# Reading a minibinder interface, one variant at a time

The target is an ANTAR domain-containing protein, or possibly one domain of it. Its site is mostly helical, with hydrophobic side chains alongside polar and charged ones. The binder is a 71-residue minibinder.

Target sequence: MVHRTITIHEAPRTSTEAASPADGEPTAEVLHLRAEVEQLSRALESRAVIDQAQGMVMALAPCSGARAWDLLVDVSQHRNVKLRDVAAALVSSAEGEALPDALQRALRHAFRRLHTAEGR

Starting binder: SEIEEAIEFIKEIIRRRGGEDAEEDLEKFESSKSPALQKAFENLVNIFRRFGLSPEQLINRFKLMIILYDD

Folding the sequences together gives this model.
Amino acid sequence: MVHRTITIHEAPRTSTEAASPADGEPTAEVLHLRAEVEQLSRALESRAVIDQAQGMVMALAPCSGARAWDLLVDVSQHRNVKLRDVAAALVSSAEGEALPDALQRALRHAFRRLHTAEGR
Amino acid sequence: SEIEEAIEFIKEIIRRRGGEDAEEDLEKFESSKSPALQKAFENLVNIFRRFGLSPEQLINRFKLMIILYDD
Repeated sequence: MVHRTITIHEAPRTSTEAASPADGEPTAEVLHLRAEVEQLSRALESRAVIDQAQGMVMALAPCSGARAWDLLVDVSQHRNVKLRDVAAALVSSAEGEALPDALQRALRHAFRRLHTAEGR
Repeated sequence: SEIEEAIEFIKEIIRRRGGEDAEEDLEKFESSKSPALQKAFENLVNIFRRFGLSPEQLINRFKLMIILYDD
């Protein structure tokens, strides 16, 4: 097994950043923790934008927060789009951005359904 | 009445500051027979009166409302 042929000074396993190893835990653990922090941060941001969209629907319908939540989930499921992305598009449109056509139609349909249920 | 005066004031804000689409959006609103759209607009007026939306916030919410209730 010749390190010279393909052993490019890079270990095939373990640390890929061995150029300046730290004492104790390798860089791989730092990368893992950083990824976890980024994941948690994205989850918090997703919840914030969903809350904003929920408040917008509550005002636009108008309707309760529970009904606004159901409307957003309905759109997400019918379009097979993540709830966060539905929410982000709606919030951006309130700031002047254009809604993608398919999402605009799905939101319109969901608003009609919400009002039909309330009229009963 | 006071609410009717507020409605006309807000329509004027939209007309003057709503950009290229303002007249079209207002015409869609005025020609609509949707009770849901009328209720949504009245709620927007009440929010503006009670919490003080900026003209830009008011206009963007109105435009979105027209988009969501458009046939």

Every structure here is computed, and every verdict on binding is a prediction drawn from those structures, not a measurement. Each variant is compared with its parent, the best design so far. Mutations are always in the binder, and target residues are marked as such.

## Variant 1

Leu64 to Phe and Leu68 to Thr fall in helix 4, and Asp70 to Trp in the tail after it. The starting binder has no reliable placement, so its contacts are unknown. Gain, loss or wash?

Result: A predicted loss. The variant cannot be placed reliably either, leaving no contacts to explain why. The starting binder remains the parent.

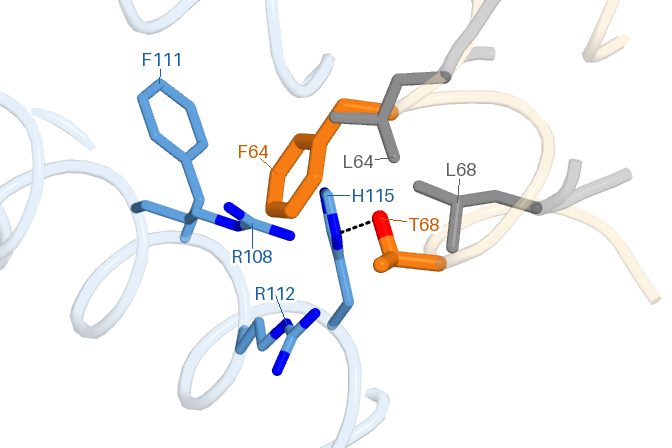
Leu64 to Phe and Leu68 to Thr near target Arg108, Phe111, Arg112 and His115, with the old binder overlaid on the new pose, old side chains gray, new ones orange and target residues blue. Each close-up shows one of several predicted models, with close polar atoms joined by dashes; only those that persist from model to model count as bonds in the text.

## Variant 2

Ala36 to Asp and Lys39 to Arg alter helix 3, whose contacts are likewise unknown. Should this variant bind better or worse?

Result: Better; predicted binding improves. A definite pose emerges, with Asp36 against target His115 and Arg39 against target Pro62. Together they may help anchor helix 3, and both carry forward.

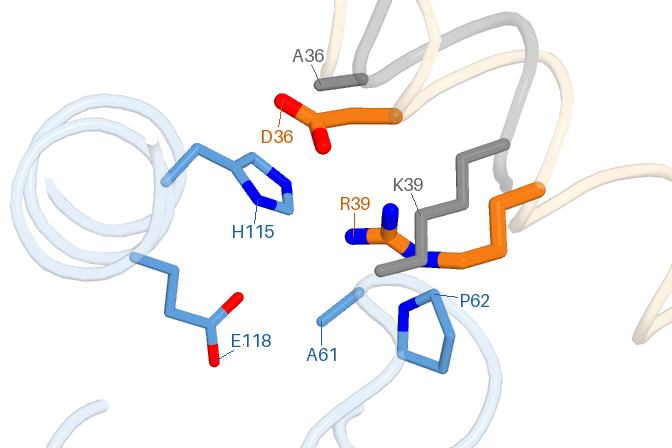
Ala36 to Asp and Lys39 to Arg with target Ala61, Pro62, His115 and Glu118.

## Variant 3

Glu4 to Asp is in helix 1, and Glu42 to Leu in helix 3. Neither glutamate touches the target consistently. Does this pair make a better binder?

Result: Yes, a far better one by prediction, and both are kept. The new residues make no lasting contact either, but Asn43 now meets target Pro62 and Ile47 meets target Ala59. The effect seems indirect, perhaps a better seating of helix 3.

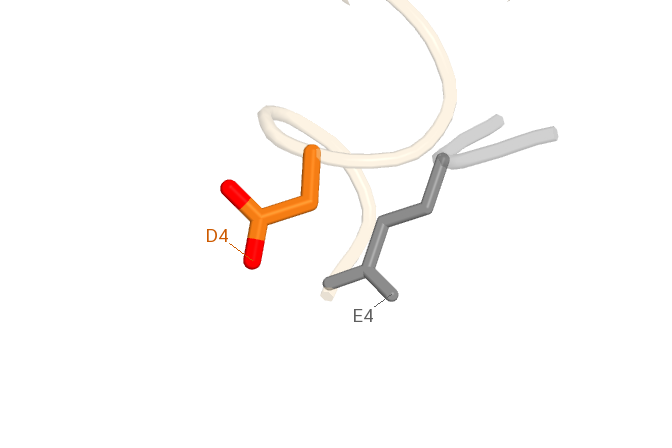
Glu4 to Asp, with the old binder overlaid on the new pose and no target residue close enough to draw.

## Variant 4

Arg39 to Tyr and Ala40 to Ser are neighbors in helix 3. Arg39 rests against target Pro62 and forms a salt bridge with target Glu118, while Ala40 grazes target Leu60, Ala61 and Pro62. How would the variant fare?

Result: Likely far worse, so the parent stays. Tyr39 keeps the proline contact, Ser40 hydrogen-bonds to target Leu60's backbone, and Leu64 reaches target Ser93. However, the salt bridge disappears, as does Asp70's backbone bond to target Arg112. Those losses may outweigh the gains.

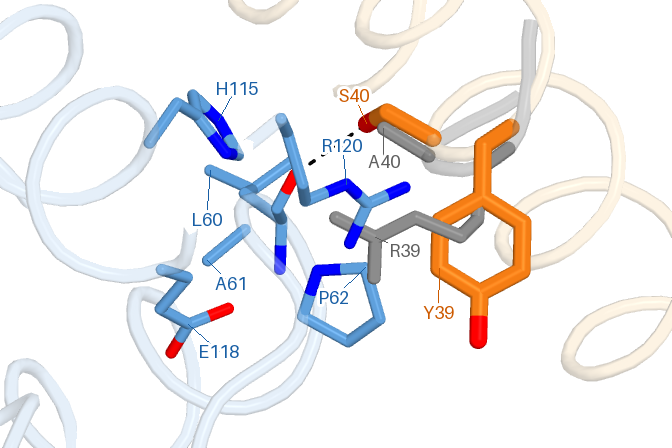
Arg39 to Tyr and Ala40 to Ser with target Leu60, Pro62 and Glu118.

## Variant 5

The mutations are Arg61 to Leu, Tyr69 to Arg and Asp70 to Gly. Arg61, in helix 4, skims target Met56, Leu60 and Ala94. Tyr69 lies against target Phe111 and His115, hydrogen-bonding to that histidine and the backbone of target Leu60 and Ala61. Asp70 pairs with target Arg108 and bonds through its backbone to target Arg112. What happens to the interaction?

Result: It is predicted to loosen greatly, with no dependable pose, and the variant is dropped. Losing the well-connected tyrosine is a plausible cause, though not an isolated one.

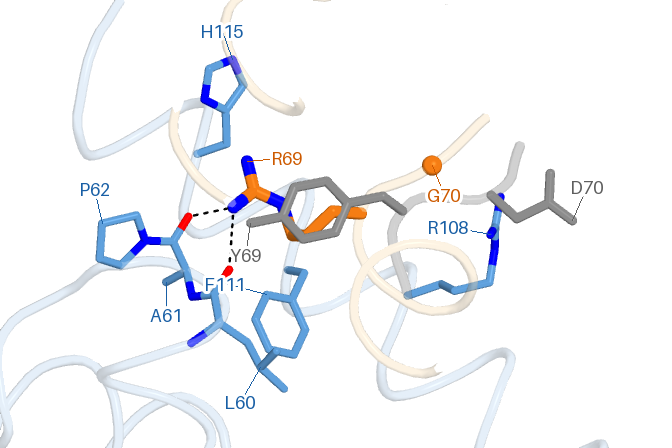
Tyr69 to Arg and Asp70 to Gly with target Leu60, Arg108, Phe111 and His115.

## Variant 6

Asp36 to Asn, Asn43 to Tyr and Ile67 to Tyr span helices 3 and 4. Asp36 touches target His115. Asn43 contacts target Pro62 and bonds to target Ala59's backbone. Ile67 leans on target Gln104, its backbone bonding to target Arg108. Is this a gain, a loss or a wash?

Result: A large predicted loss, and the parent stands. The pose becomes uncertain, possibly because the tyrosines are too bulky for these places.

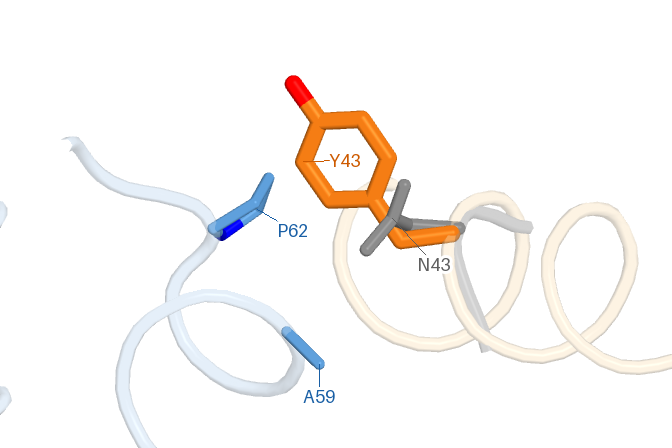
Asn43 to Tyr near target Ala59 and Pro62, with the variant overlaid on the parent's pose.

## Variant 7

Leu64 to Gln replaces a residue nestled against target Leu60, Leu90 and Ala94. Asp71 to Glu lengthens the tail residue that forms a salt bridge with target Arg112. Will binding be better or worse?

Result: Much worse in the model, which finds no reliable placement, so neither is kept. Glutamate preserves the charge, making the polar glutamine in a hydrophobic patch the likelier culprit.

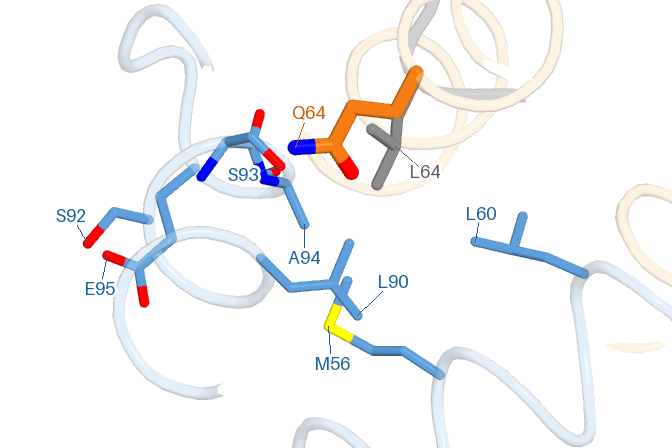
Leu64 to Gln near target Leu60, Leu90 and Ala94, with the variant overlaid on the parent's pose.

## Variant 8

Met65 to Phe and Ile67 to Phe add rings to helix 4, where Met65 contacts target Leu60 and Ile67 contacts target Gln104 and Arg108. Do they make a better binder?

Result: No, a far worse one by prediction, and it is discarded. The binder has no settled position, perhaps because rigid rings fit poorly where the aliphatic chains sat.

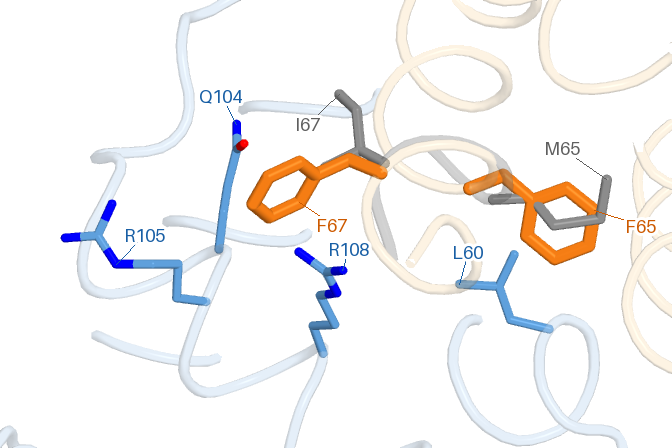
Met65 to Phe and Ile67 to Phe with target Leu60, Gln104 and Arg108.

## Variant 9

The mutations are Arg61 to Met, Met65 to Gln and Asp71 to Asn. Arg61 only brushes target Met56, Leu60 and Ala94, Met65 lies against target Leu60, and Asp71 pairs with target Arg112. How would this compare with the parent?

Result: Likely better, and all three carry forward. Met61 settles against target Met56 and Leu60, while Gln65 retains the Leu60 contact and adds a hydrogen bond to its backbone. These gains apparently outweigh losing the Asp71 salt bridge, Arg39's contact with target Pro62 and Leu64's with target Leu90.

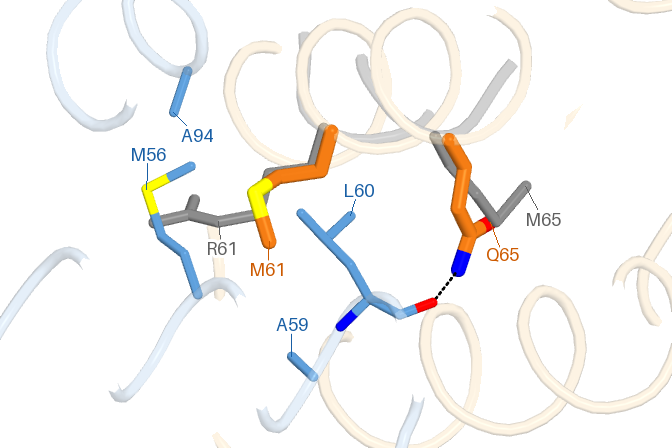
Arg61 to Met and Met65 to Gln with target Met56, Ala59, Leu60 and Ala94.

## Variant 10

Phe29 to His, in helix 2, and Ser54 to Thr, in a loop, change residues without regular target contact. Leu64 to Ile changes one touching target Leu60. What do they do to the interaction?

Result: They loosen it sharply in the prediction and are left behind. Ile64 touches target Leu60 and Ser93, and Arg39 regains target Pro62, but Gln65 loses its bond to the target backbone. That loss may matter, or the other mutations may disturb the binder's fold.

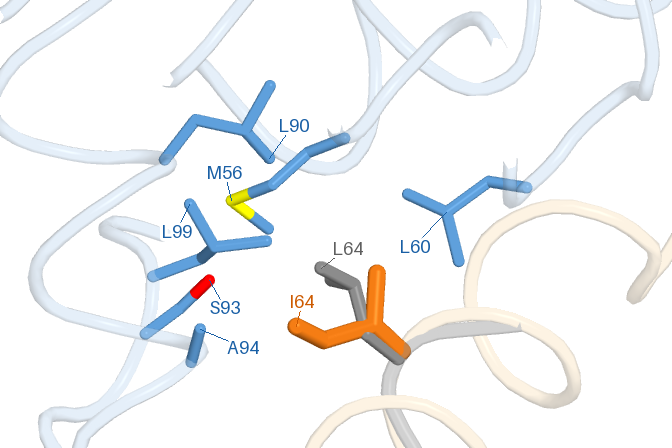
Leu64 to Ile with target Leu60, Leu90 and Ser93.

## Variant 11

Gln57 to Met, Ile67 to Asp and Leu68 to Phe all lie in helix 4. Gln57 grazes target Ala94, Ile67 contacts target Gln104 and Arg108, and Leu68 sits against target Leu107 and Phe111. Gain, loss or wash?

Result: A large predicted loss; the parent stays. Asp67 hydrogen-bonds to target Gln104 but gives up the backbone bond to target Arg108, which Phe68 now touches. The binder shifts, and Asp36 and Asn43 lose their contacts. Reshaping helix 4 seems to pull helix 3 away.

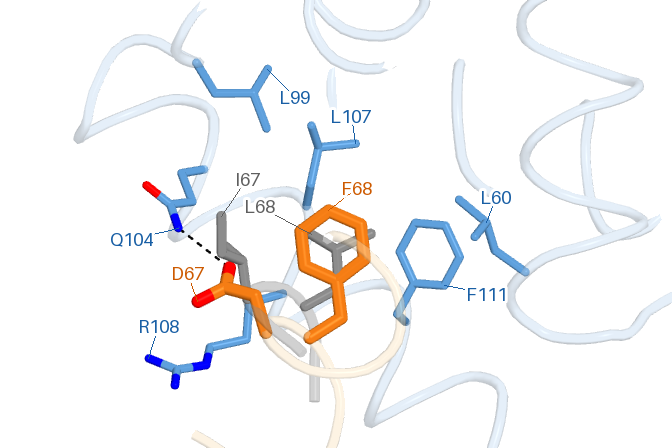
Ile67 to Asp and Leu68 to Phe with target Gln104, Leu107, Arg108 and Phe111.

## Variant 12

Ala6 to Met changes a helix 1 residue with no lasting target contact. It comes with Leu64 to Ile, beside target Leu60. Should binding improve or drop?

Result: Predicted binding drops steeply, and neither is kept. Ile64 again adds target Ser93 while Gln65 loses its hydrogen bond. Met6 stays off the target, so any effect it has is presumably indirect.

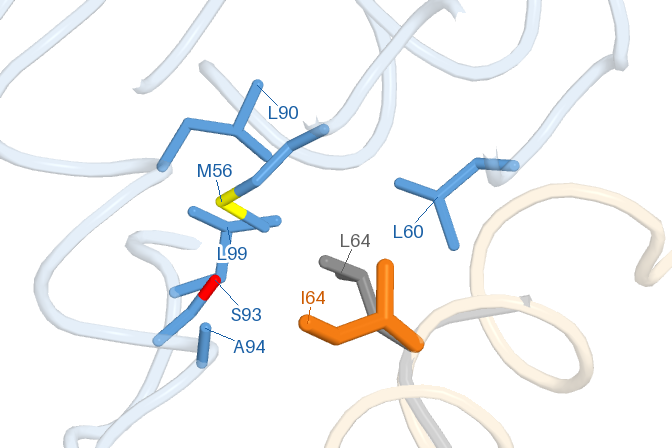
Leu64 to Ile with target Met56, Leu60 and Ser93.

## Variant 13

The mutations are Met61 to Phe, Gln65 to Met and Asn71 to Thr. Met61 contacts target Met56 and Leu60, Gln65 bonds to target Leu60's backbone, and Asn71 skims target Arg112. Is this a better binder?

Result: No, it is predicted to be worse, and the parent holds. Phe61 trades target Leu60 for Ala94, and Met65 touches target Leu60 but cannot supply the hydrogen bond. Thr71 remains marginal, and Arg39 regains target Pro62. A poorer hold on target Leu60 may explain the decline.

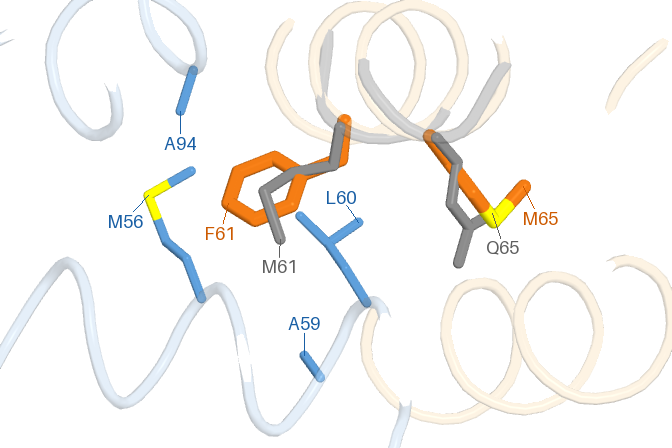
Met61 to Phe and Gln65 to Met with target Met56, Leu60 and Ala94.

## Variant 14

Asn60 to Asp, Leu68 to Phe and Tyr69 to Arg alter helix 4. Asn60 rests on target Ala94 and bonds to its backbone. Leu68 touches target Leu107 and Phe111, and Tyr69 links target Leu60 and Ala61 with Phe111 and His115. How would the variant fare?

Result: Likely far worse, with no trustworthy pose, so it is set aside. Arginine at 69 again accompanies a lost pose, which suggests the tyrosine matters, although any of the three could contribute.

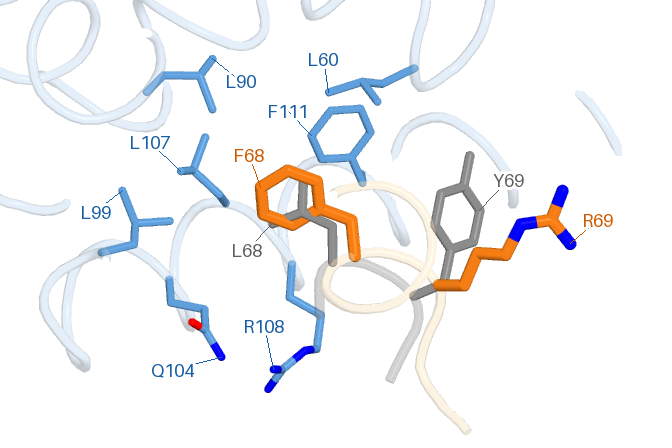
Leu68 to Phe and Tyr69 to Arg with target Leu60, Leu107, Arg108 and Phe111.

## Variant 15

Glu24 to Ser changes a helix 2 residue that makes no consistent target contact. Leu64 to Ile accompanies it, next to target Leu60. What happens to the interaction?

Result: Nothing notable; it is predicted to hold, and the parent is retained. Ile64 touches target Leu60 and Ser93, and this time Gln65 keeps its bond. Isoleucine can evidently be tolerated, so the losses in variants 10 and 12 may stem from the accompanying mutations.

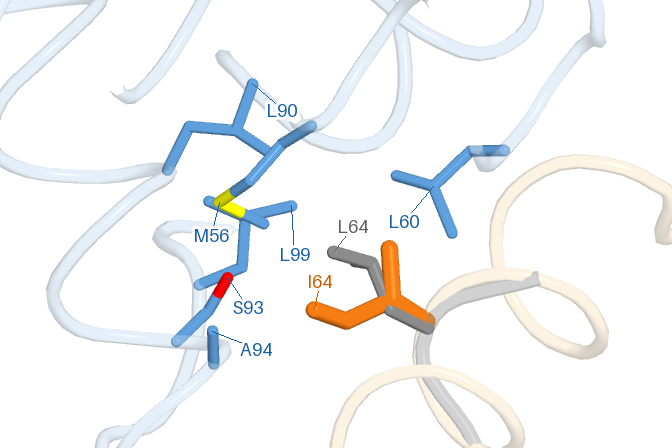
Leu64 to Ile with target Leu60, Ser93 and Ala94.

## Variant 16

Glu30 to Gly, in helix 2, and Phe51 to Gly, in a loop, remove side chains without regular target contact. Asp70 to Ser changes a residue whose backbone now bonds to target Arg108 and Arg112. Is it a gain, a loss or a wash?

Result: A predicted gain, and all three carry forward. Ser70 keeps the backbone bond to target Arg108 and adds a side-chain bond there, while losing target Arg112. Its small hydroxyl may suit this spot, but the glycines could also contribute indirectly.

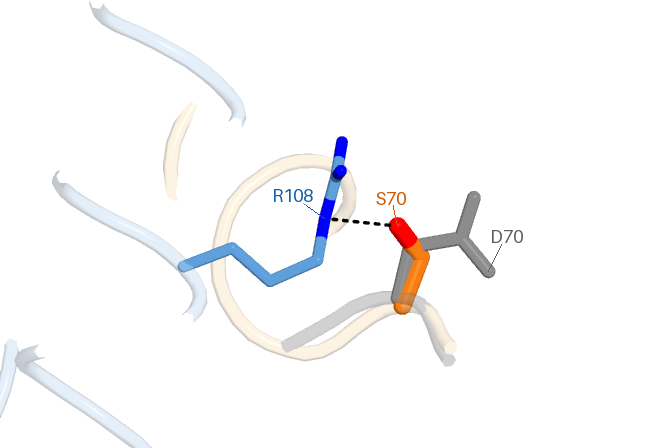
Asp70 to Ser with target Arg108.

## Variant 17

The mutations are Ala40 to Arg, Asn60 to Asp and Leu68 to Phe. Ala40 brushes target Ala59 through Pro62, Asn60 bonds to target Ala94's backbone, and Leu68 contacts target Leu107 and Phe111. Better or worse than the parent?

Result: Much worse by prediction, so none is kept. Arg40 bonds to the backbone of target Leu60 and Ala61, Phe68 also reaches target Leu60, Leu90 and Leu99, and Leu64 meets target Ala94. Yet Asp60 lacks the asparagine's bond, Asp36 leaves target His115, Tyr69 loses its bond to target Leu60, and Ser70 loses its side-chain bond. The larger residues probably displace useful interactions.

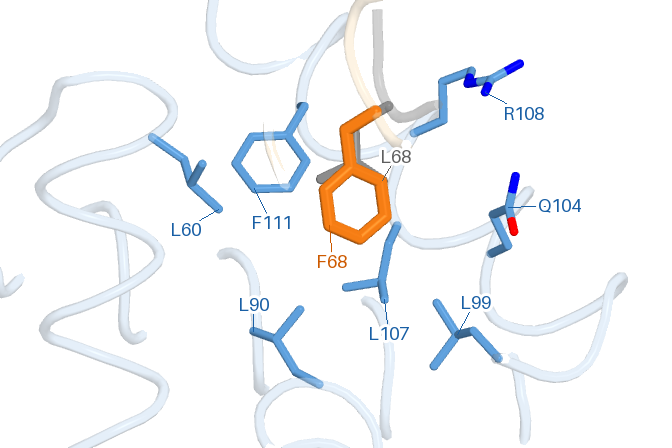
Leu68 to Phe with target Leu60, Leu90, Leu99, Leu107 and Phe111.

## Variant 18

The mutations are Asp36 to Gln, Tyr69 to Thr and Ser70 to Asp. Asp36 touches target His115, Tyr69 spans target Leu60, Ala61, Phe111 and His115, and Ser70 bonds to target Arg108. Do they improve the binder?

Result: No, it is predicted to be far worse, and the parent stays. Gln36 merely grazes target Pro62, which Asn43 no longer contacts, and Asp70 keeps only the backbone bond. Thr69 scarcely reaches target Phe111 and His115 and is probably too short to replace tyrosine. A new bond from Gln57 to target Glu95 does not compensate.

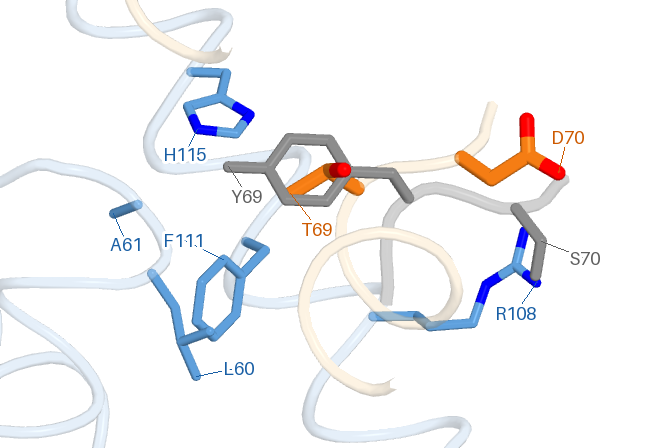
Tyr69 to Thr and Ser70 to Asp with target Leu60, Arg108, Phe111 and His115.

## The best design

Variant 16 is the best overall and includes the mutations from variants 2, 3 and 9. It has a confidently modelled interface and is predicted to bind far better than the starting design.

Final binder: SEIDEAIEFIKEIIRRRGGEDAEEDLEKFGSSKSPDLQRAFLNLVNIFRRGGLSPEQLINMFKLQIILYSN

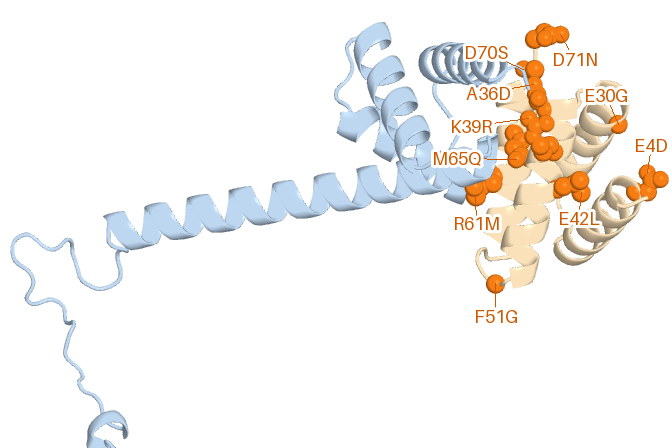
The final complex, with the target pale blue, the binder pale orange and side chains that differ from the start shown as orange spheres.

## What this target wants

The predictions favor an interface carried by helix 4, with aliphatic side chains on the target's hydrophobic surface. Met61 and Leu64 cover target Leu60, Leu68 meets target Leu107 and Phe111, and Ile67 rests against target Gln104. Isoleucine can serve at 64.

They also favor hydrogen-bond donors facing the target's exposed backbone: Asn43 at target Ala59, Asn60 at target Ala94 and Gln65 at target Leu60. Tyr69 combines both roles, offering a ring to target Phe111 and His115 and a hydroxyl to the backbone. Ser70 holds target Arg108, while helix 3 adds Asp36 against target His115 and Ile47 against target Ala59.

The predictions discourage replacing Tyr69, putting a polar residue at 64, enlarging Ala40, or placing aromatic rings at 43, 61, 65, 67 or 68. Because mutations always come in groups here, these preferences are inferences. Extra contacts alone do not ensure better predicted binding, especially when existing hydrogen bonds are lost, and positions off the interface appear to matter too.